# Mutating a nanobody against Profilin-1

The target is Profilin-1 (pfn-1) from Caenorhabditis elegans.

Target sequence: MSGWNAYIDTMTAAAPSIKRCAIVGAADGSVWARTEADNVFKASEEELKTFVALFNDVTQVPAKGADIEGVHYVVPRTEESLIFGKKENTGFFAVKTKSAVLIAVYEGPNEVAAQVRKAVESMQTYLNNAGY

Starting nanobody, numbered sequentially along the chain: QVQLQESGGGLVQPGGSLRLSCAASGFTFSDYYMYWVRQAPEKGLEWVSTISSSGSTIYYKDSVKGRFTVSRDNAKNTLYLQMNSLKPEDAAQYYCATDAPSGEPDSFWFDYRGQGTQVTVSS

Computed backbone of the complex, before any changes:
Amino acid sequence: MSGWNAYIDTMTAAAPSIKRCAIVGAADGSVWARTEADNVFKASEEELKTFVALFNDVTQVPAKGADIEGVHYVVPRTEESLIFGKKENTGFFAVKTKSAVLIAVYEGPNEVAAQVRKAVESMQTYLNNAGY
Amino acid sequence: QVQLQESGGGLVQPGGSLRLSCAASGFTFSDYYMYWVRQAPEKGLEWVSTISSSGSTIYYKDSVKGRFTVSRDNAKNTLYLQMNSLKPEDAAQYYCATDAPSGEPDSFWFDYRGQGTQVTVSS
Repeated sequence: MSGWNAYIDTMTAAAPSIKRCAIVGAADGSVWARTEADNVFKASEEELKTFVALFNDVTQVPAKGADIEGVHYVVPRTEESLIFGKKENTGFFAVKTKSAVLIAVYEGPNEVAAQVRKAVESMQTYLNNAGY
Repeated sequence: QVQLQESGGGLVQPGGSLRLSCAASGFTFSDYYMYWVRQAPEKGLEWVSTISSSGSTIYYKDSVKGRFTVSRDNAKNTLYLQMNSLKPEDAAQYYCATDAPSGEPDSFWFDYRGQGTQVTVSS
């Protein structure tokens, strides 16, 4: 339980533009860790369950977009283990590992988005190699 | 430097067709995803279509699905958008965009757009 908070800290340190992030169970969207306090990740249990299910067929996502924290994002493309979305000056990156989905919400220009993606994908690789 | 130049816009009646082109230079076109986006007066940028670097994966916004066809010719560094059954709500300035690194600090949605090409649909 509390050990997962270290991974949140690692991602936010690697990409300081991450406003909020979470690690949730890939099967059911259960929250394993998230940013808290003034930066609480505020997705509901039902929203997260719906969101992680998008990874069952990522090819269906661009047509309708995706919702996180009650915000609707345009999803211009996906990859097998990656969904990202954009709305105005904000966005998210979500990646799937064997057991989890990592979600990072950020604000800023495209160069910021690249840093966020790199941080999330690095953690994805680490967790997959650790069996998660 | 990434350069994108759109062409092929014009005035059509509802139900008409146009074919847009986007000439790309300054980067390895075949390595990057390409996108079509559009902007109507006093509105934000709206995503229209996505095509993967090889052309094998394609996505459309629901409202244009079945009417628009995106394609690319990597040998000619050119992206295309065939627009059929045009509606008044499709009228906009159309831009192509790419994932290629831009260095531009203010661009958020997609890296690089050209000047765009105007599509006007009127009865």

Every structure and outcome here is a computed prediction, not an experimental measurement.

## Step 1: Y35W+P105D+F108S

The starting nanobody is our first reference, the design to beat. Its Tyr35 rests against target Pro76 and Arg77, hydrogen-bonding to the latter. Its Pro105 grazes target Glu111, and its Phe108 leans on target Glu88.

For these mutations, the model expects binding to fall sharply, so the reference stays. No reliable pose emerges. Bulky tryptophan may disrupt the Arg77 hydrogen bond, but any of the three mutations could be responsible.

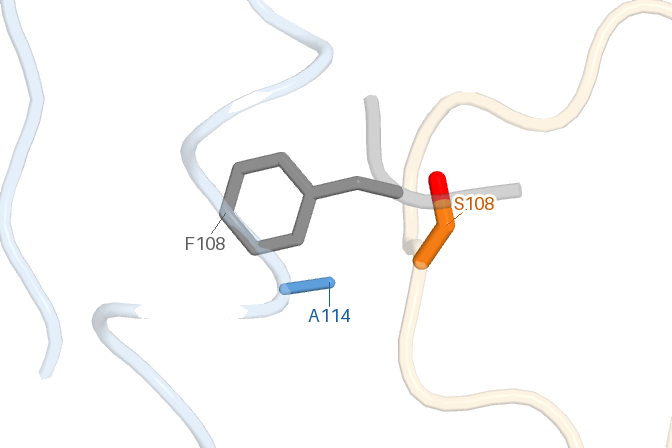
F108S overlaid near target Ala114, with the old side chain gray, the new one orange and the target blue. Throughout, dashed lines are the polar contacts of just the one model drawn; the text follows the consensus of the predictions, so the two can differ.

## Step 2: T98K+F108Y

Binder Thr98 has no stable target contact, while Phe108 meets target Glu88.

If I had to sum up this prediction in a word, it'd be worse, and by a wide margin. The model cannot place the binder with confidence, so contacts offer no explanation. We drop the pair.

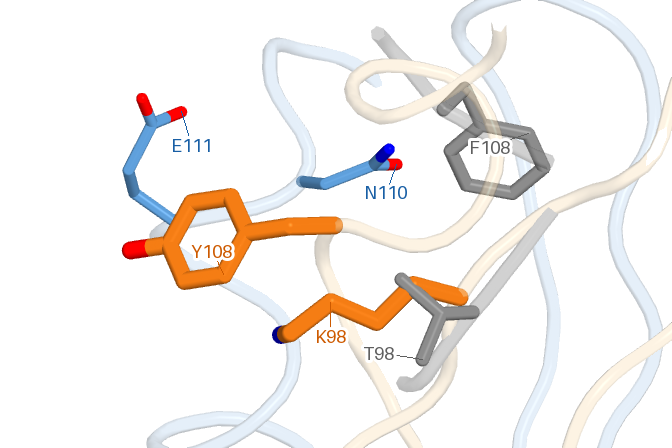
F108Y and T98K overlaid, with target Asn110 and Glu111.

## Step 3: S107W+F108Y+W109R

In CDR3, the nanobody's third binding loop, Ser107 brushes target Asn110, Phe108 meets target Glu88, and Trp109 lies against target Val74 and Lys86.

After these mutations, the predicted affinity is much lower, and the reference stands. The pose is uncertain; changing three adjacent side chains may upset the loop's shape.

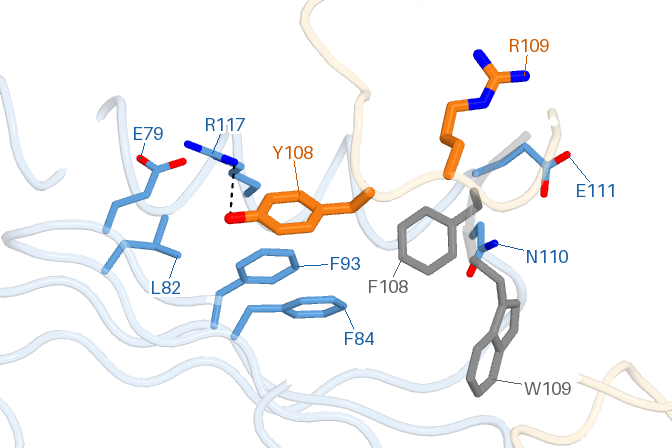
F108Y and W109R overlaid, with target residues including Phe84, Phe93 and Glu111.

## Step 4: T98R+S102E+F108Y+F110Y

Binder Thr98 and Ser102 lack steady partners. Its Phe108 touches target Glu88, and its Phe110 touches target Pro76.

The predicted effect on binding is favorable, and this design becomes the reference. Tyr108 now sits against target Pro76 and Phe84, while Tyr110 only skims target Lys86, Glu88 and Asn110. Binder Ser107 settles onto target Asn110, and binder Tyr35 loses its packing against Arg77. The new Arg98 and Glu102 make no lasting contact.

An aromatic ring plausibly suits the nonpolar Pro76 and Phe84 surface. Yet F108Y also appears in two large losses, so any benefit seems to depend on context.

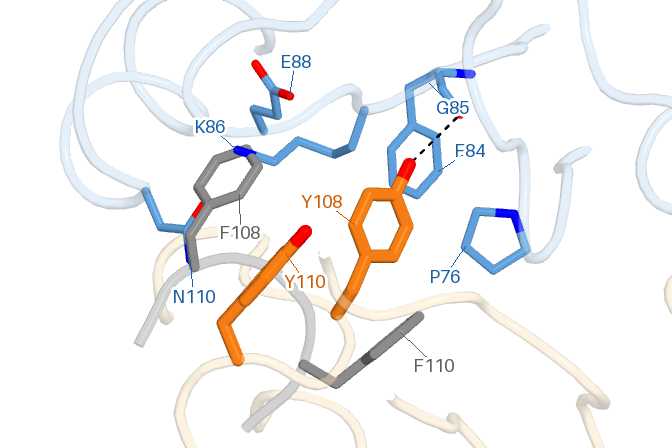
F108Y and F110Y overlaid, with target Pro76, Phe84, Lys86, Glu88 and Asn110.

## Step 5: W109I

In the new reference, binder Trp109 rests on target Pro76.

For W109I, the model expects binding to fall steeply, and we keep tryptophan. No dependable pose remains. This single mutation carries the whole loss, perhaps because the smaller, branched isoleucine cannot support this loop arrangement.

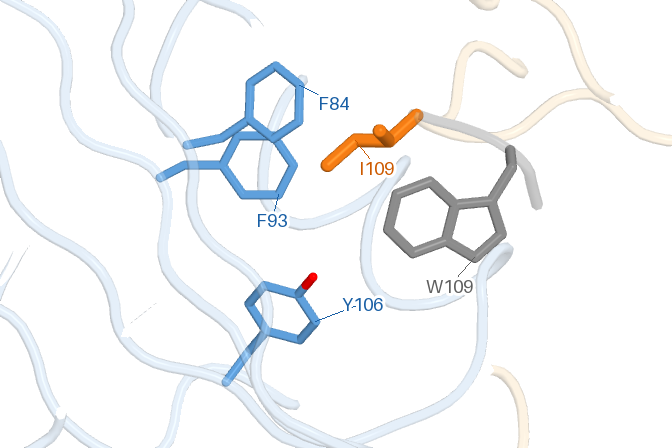
W109I overlaid, with target Phe84, Phe93 and Tyr106.

## Step 6: A100T+Y110T

Binder Ala100 has no regular partner, and Tyr110 skims target Lys86, Glu88 and Asn110.

In a word, the prediction is neutral, and the reference stays. In a shifted pose, Thr100 grazes target Arg77 and Thr110 grazes target Asn110. The binder's Gly103 backbone gains a hydrogen bond to target Arg117, but its Tyr35 loses the bond to Arg77 and its Asp62 loses a salt bridge to target Lys64. Gains and losses may cancel.

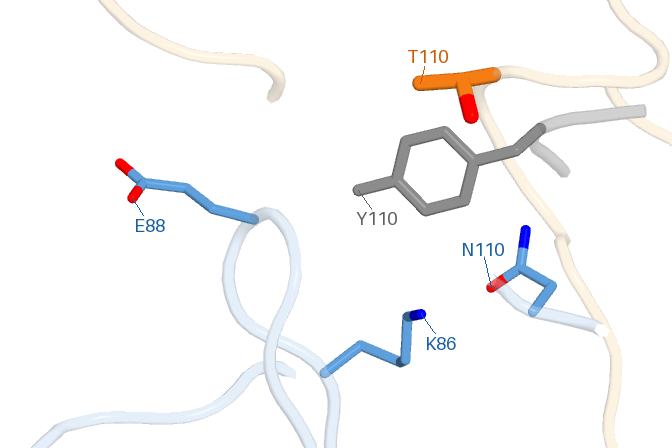
Y110T, with target Lys86, Glu88 and Asn110.

## Step 7: A100T+S107L

Binder Ala100 makes no steady contact, while Ser107 sits against target Asn110.

After this pair, the computed affinity is about the same, and neither is kept. The pose shifts, with Leu107 against target Arg117 and Thr100 free of the target. Binder Asp106 hydrogen-bonds to the backbone of target Glu111, but this brings two negative charges together, and binder Tyr108 leaves target Phe84. These costs probably offset the gains.

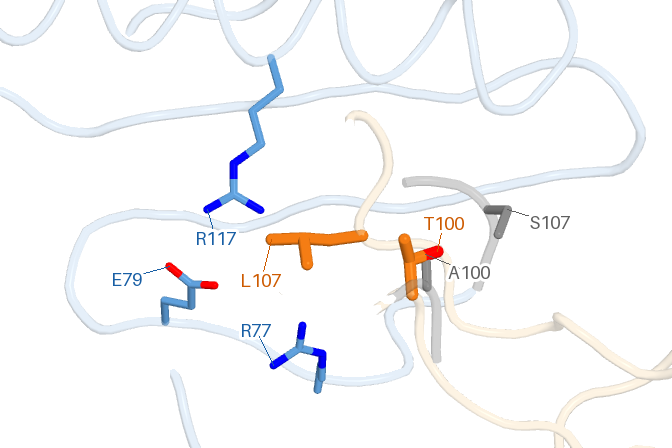
S107L and A100T overlaid, with target Arg77, Glu79 and Arg117.

## Step 8: R98T+E102S+S107L

Binder Arg98 and Glu102, both without stable contacts, revert to their starting residues. Ser107 again begins on target Asn110.

The modelled effect on binding is detrimental, so the reference holds. Leu107 nestles against target Asn110, Ala113 and Ala114, while Thr98 and Ser102 find no partners. Binder Asp62 loses its salt bridge, and Trp109 leaves target Pro76. Since leucine is tolerated in step 7, the reversions are the likelier cause, perhaps acting through loop shape or charge.

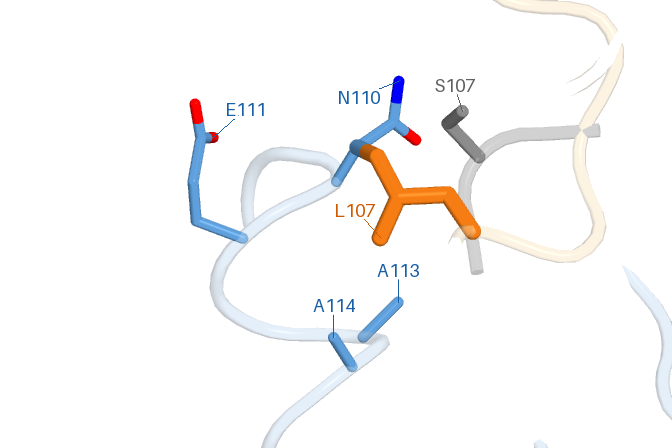
S107L overlaid, with target Asn110, Glu111, Ala113 and Ala114.

## Step 9: E104Y+S107L+W109R

Binder Glu104 has no settled contact, Ser107 touches target Asn110, and Trp109 touches target Pro76.

For this trio, the model expects binding to hold roughly level, leaving the reference unchanged. The pose shifts, and Tyr104 fits among target Phe84, Phe93, Asn110, Ala113, Ala114 and Arg117, hydrogen-bonding to the target backbone. Arg109 forms a salt bridge with target Glu111, and Leu107 brushes target Val74 and Pro76.

However, binder Tyr35 loses its hydrogen bond and Tyr108 leaves target Phe84, which may erase the benefit. A well-surrounded new side chain need not improve the whole interface.

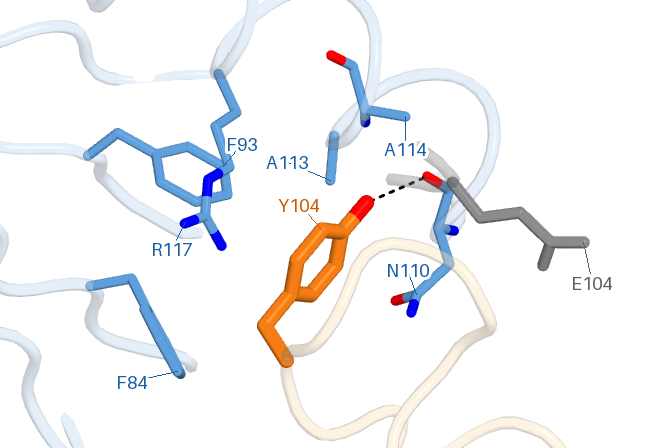
E104Y overlaid, with target residues including Phe84, Phe93 and Arg117.

## Step 10: S107L+W109R+Y110V

Binder Ser107 and Trp109 touch target Asn110 and Pro76 respectively, while Tyr110 skims target Lys86, Glu88 and Asn110.

My one-word summary of this prediction is better, and the design becomes the reference. The new side chains touch little: Leu107 grazes target Val74 and Pro76, Arg109 grazes target Glu111, and Val110 has no steady partner.

The gains appear elsewhere as the pose shifts. Binder Glu104 forms a salt bridge with target Arg117, the Gly103 backbone hydrogen-bonds to target Arg77, and Glu102 meets target Ala114. The mutations probably work together to reposition CDR3, presenting an acidic side chain to a basic one.

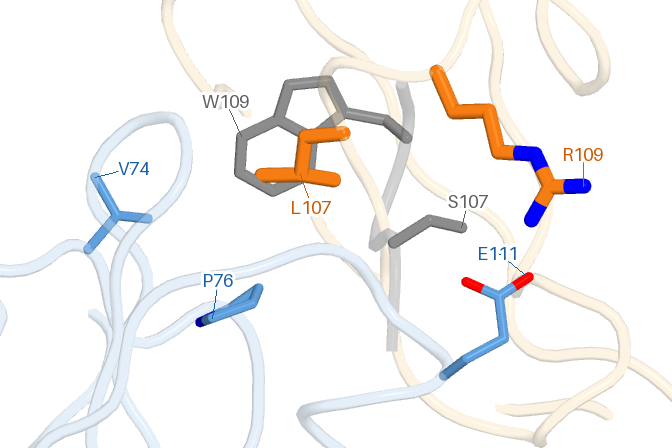
W109R and S107L overlaid, with target Val74, Pro76 and Glu111.

## Step 11: A97V+R98T+E102S

Binder Ala97 and Arg98 make no stable contacts. Its Glu102 lies on target Ala114, near the similarly charged target Glu111.

After these mutations, the expected affinity is lower, and we discard them. The binder adopts a different pose, with Val97 against target Pro109 and neither Thr98 nor Ser102 engaged. As in step 8, the paired reversions accompany a loss, although A97V could contribute here.

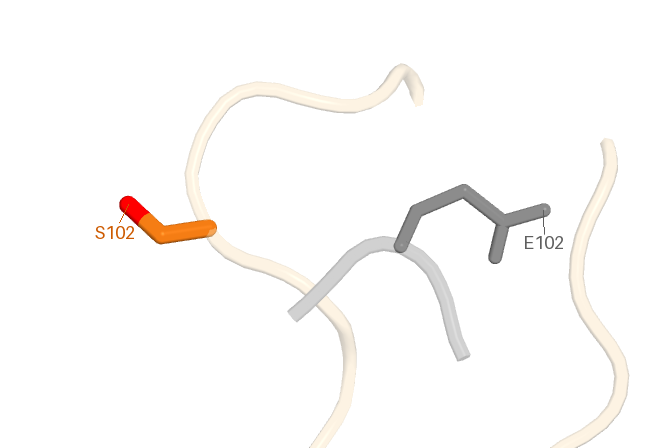
E102S overlaid, with no target residue close enough to draw.

## Step 12: R98T+A100Y

Binder Arg98 still lacks a partner, while Ala100 rests on target Asn110.

The predicted effect on binding is favorable, giving a new reference. Neither Thr98 nor Tyr100 contacts the target steadily, so the benefit is probably indirect. The binder's Glu104 backbone gains a hydrogen bond to target Asn110, its Thr50 packs against target Pro76, and its Glu102 leaves target Ala114.

Because R98T is tolerated here, E102S becomes the stronger suspect in steps 8 and 11, though it is not isolated.

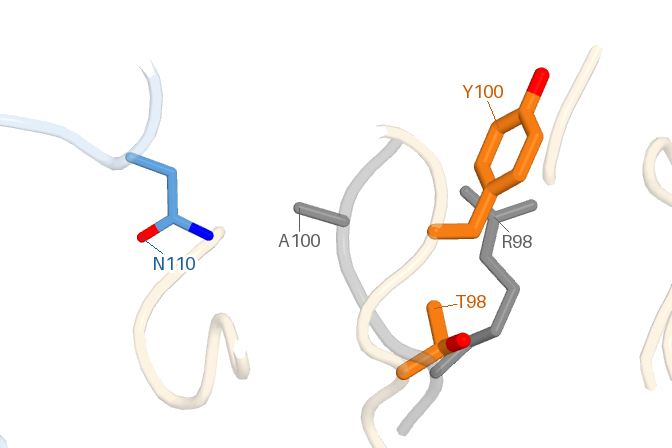
A100Y and R98T, with target Asn110.

## Step 13: Y33E+E104W

Binder Tyr33 lies against target Arg77. Its Glu104 touches target Phe93, bonds through its backbone to target Asn110, and pairs with target Arg117.

For this pair, the model expects binding to fall heavily, and the reference stays. No trustworthy pose is found. Losing the ring against Arg77, the salt bridge to Arg117, or both could explain it.

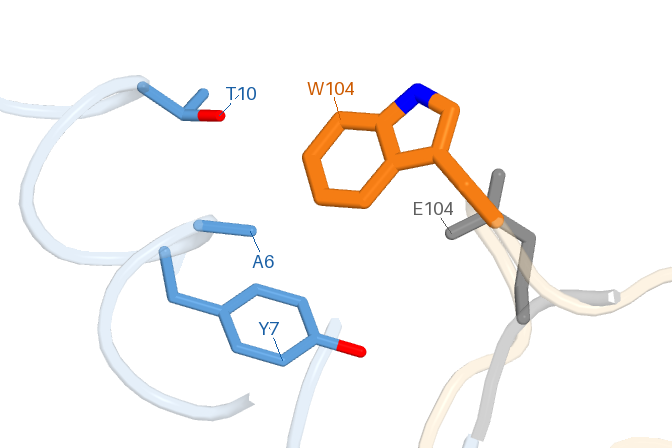
E104W overlaid, with target Ala6, Tyr7 and Thr10.

## Step 14: Y33W

Binder Tyr33, in the first binding loop, again starts against target Arg77.

Summed up in a word, the prediction is neutral, and tyrosine stays. Trp33 keeps the same contact, suggesting that either aromatic face suits arginine's flat, charged group and that extra size adds little.

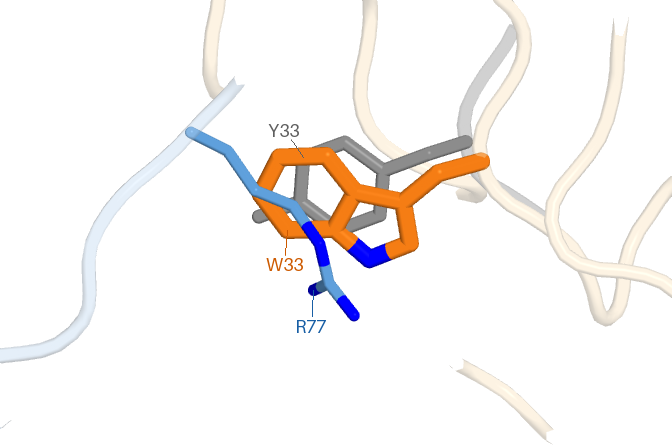
Y33W, with target Arg77.

## What this target wants

The best design comes from step 12 and carries A100Y+S102E+S107L+F108Y+W109R+F110V relative to the start. It is predicted to bind far better, with moderate confidence in the modelled interface.

Final sequence: QVQLQESGGGLVQPGGSLRLSCAASGFTFSDYYMYWVRQAPEKGLEWVSTISSSGSTIYYKDSVKGRFTVSRDNAKNTLYLQMNSLKPEDAAQYYCATDYPEGEPDLYRVDYRGQGTQVTVSS

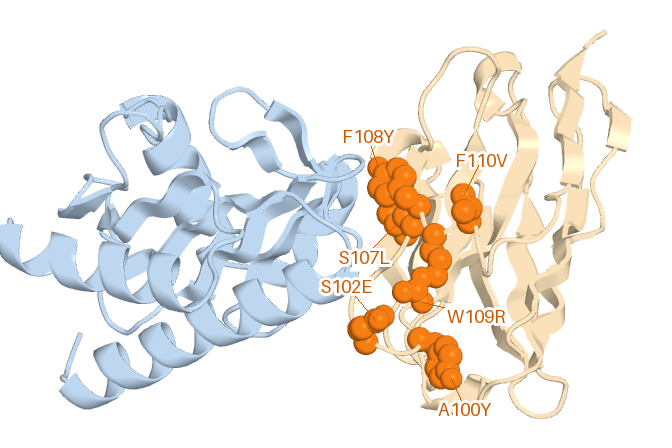
The final complex, with the target pale blue, the binder pale orange and side chains that differ from the start as orange spheres.

The predictions favor a binder that surrounds target Pro76 and Arg77. Binder Tyr35, Trp47, Thr50, Pro105 and Leu107 cover the proline. The arginine receives aromatic packing from binder positions 33 and 59, hydrogen bonds from Tyr35 and the Gly103 backbone, and a salt bridge from Asp99. Several of these positions are never varied, so their roles rest on the modelled structure alone.

Around that center, the predictions favor acidic binder residues at 62 and 104, facing target Lys64 and Arg117, and tyrosine at 108 against target Lys87 and Glu88. In the binder, Leu107, Arg109 and Val110 are favored as a set, as are Thr98 and Tyr100, probably for the loop shape they produce.

They disfavor removing the binder's ring at 33 together with its acid at 104, combining R98T with E102S, and placing isoleucine at 109 in the earlier loop arrangement. Judge each CDR3 mutation alongside its neighbors, since the same substitution can appear in both a predicted gain and a large predicted loss.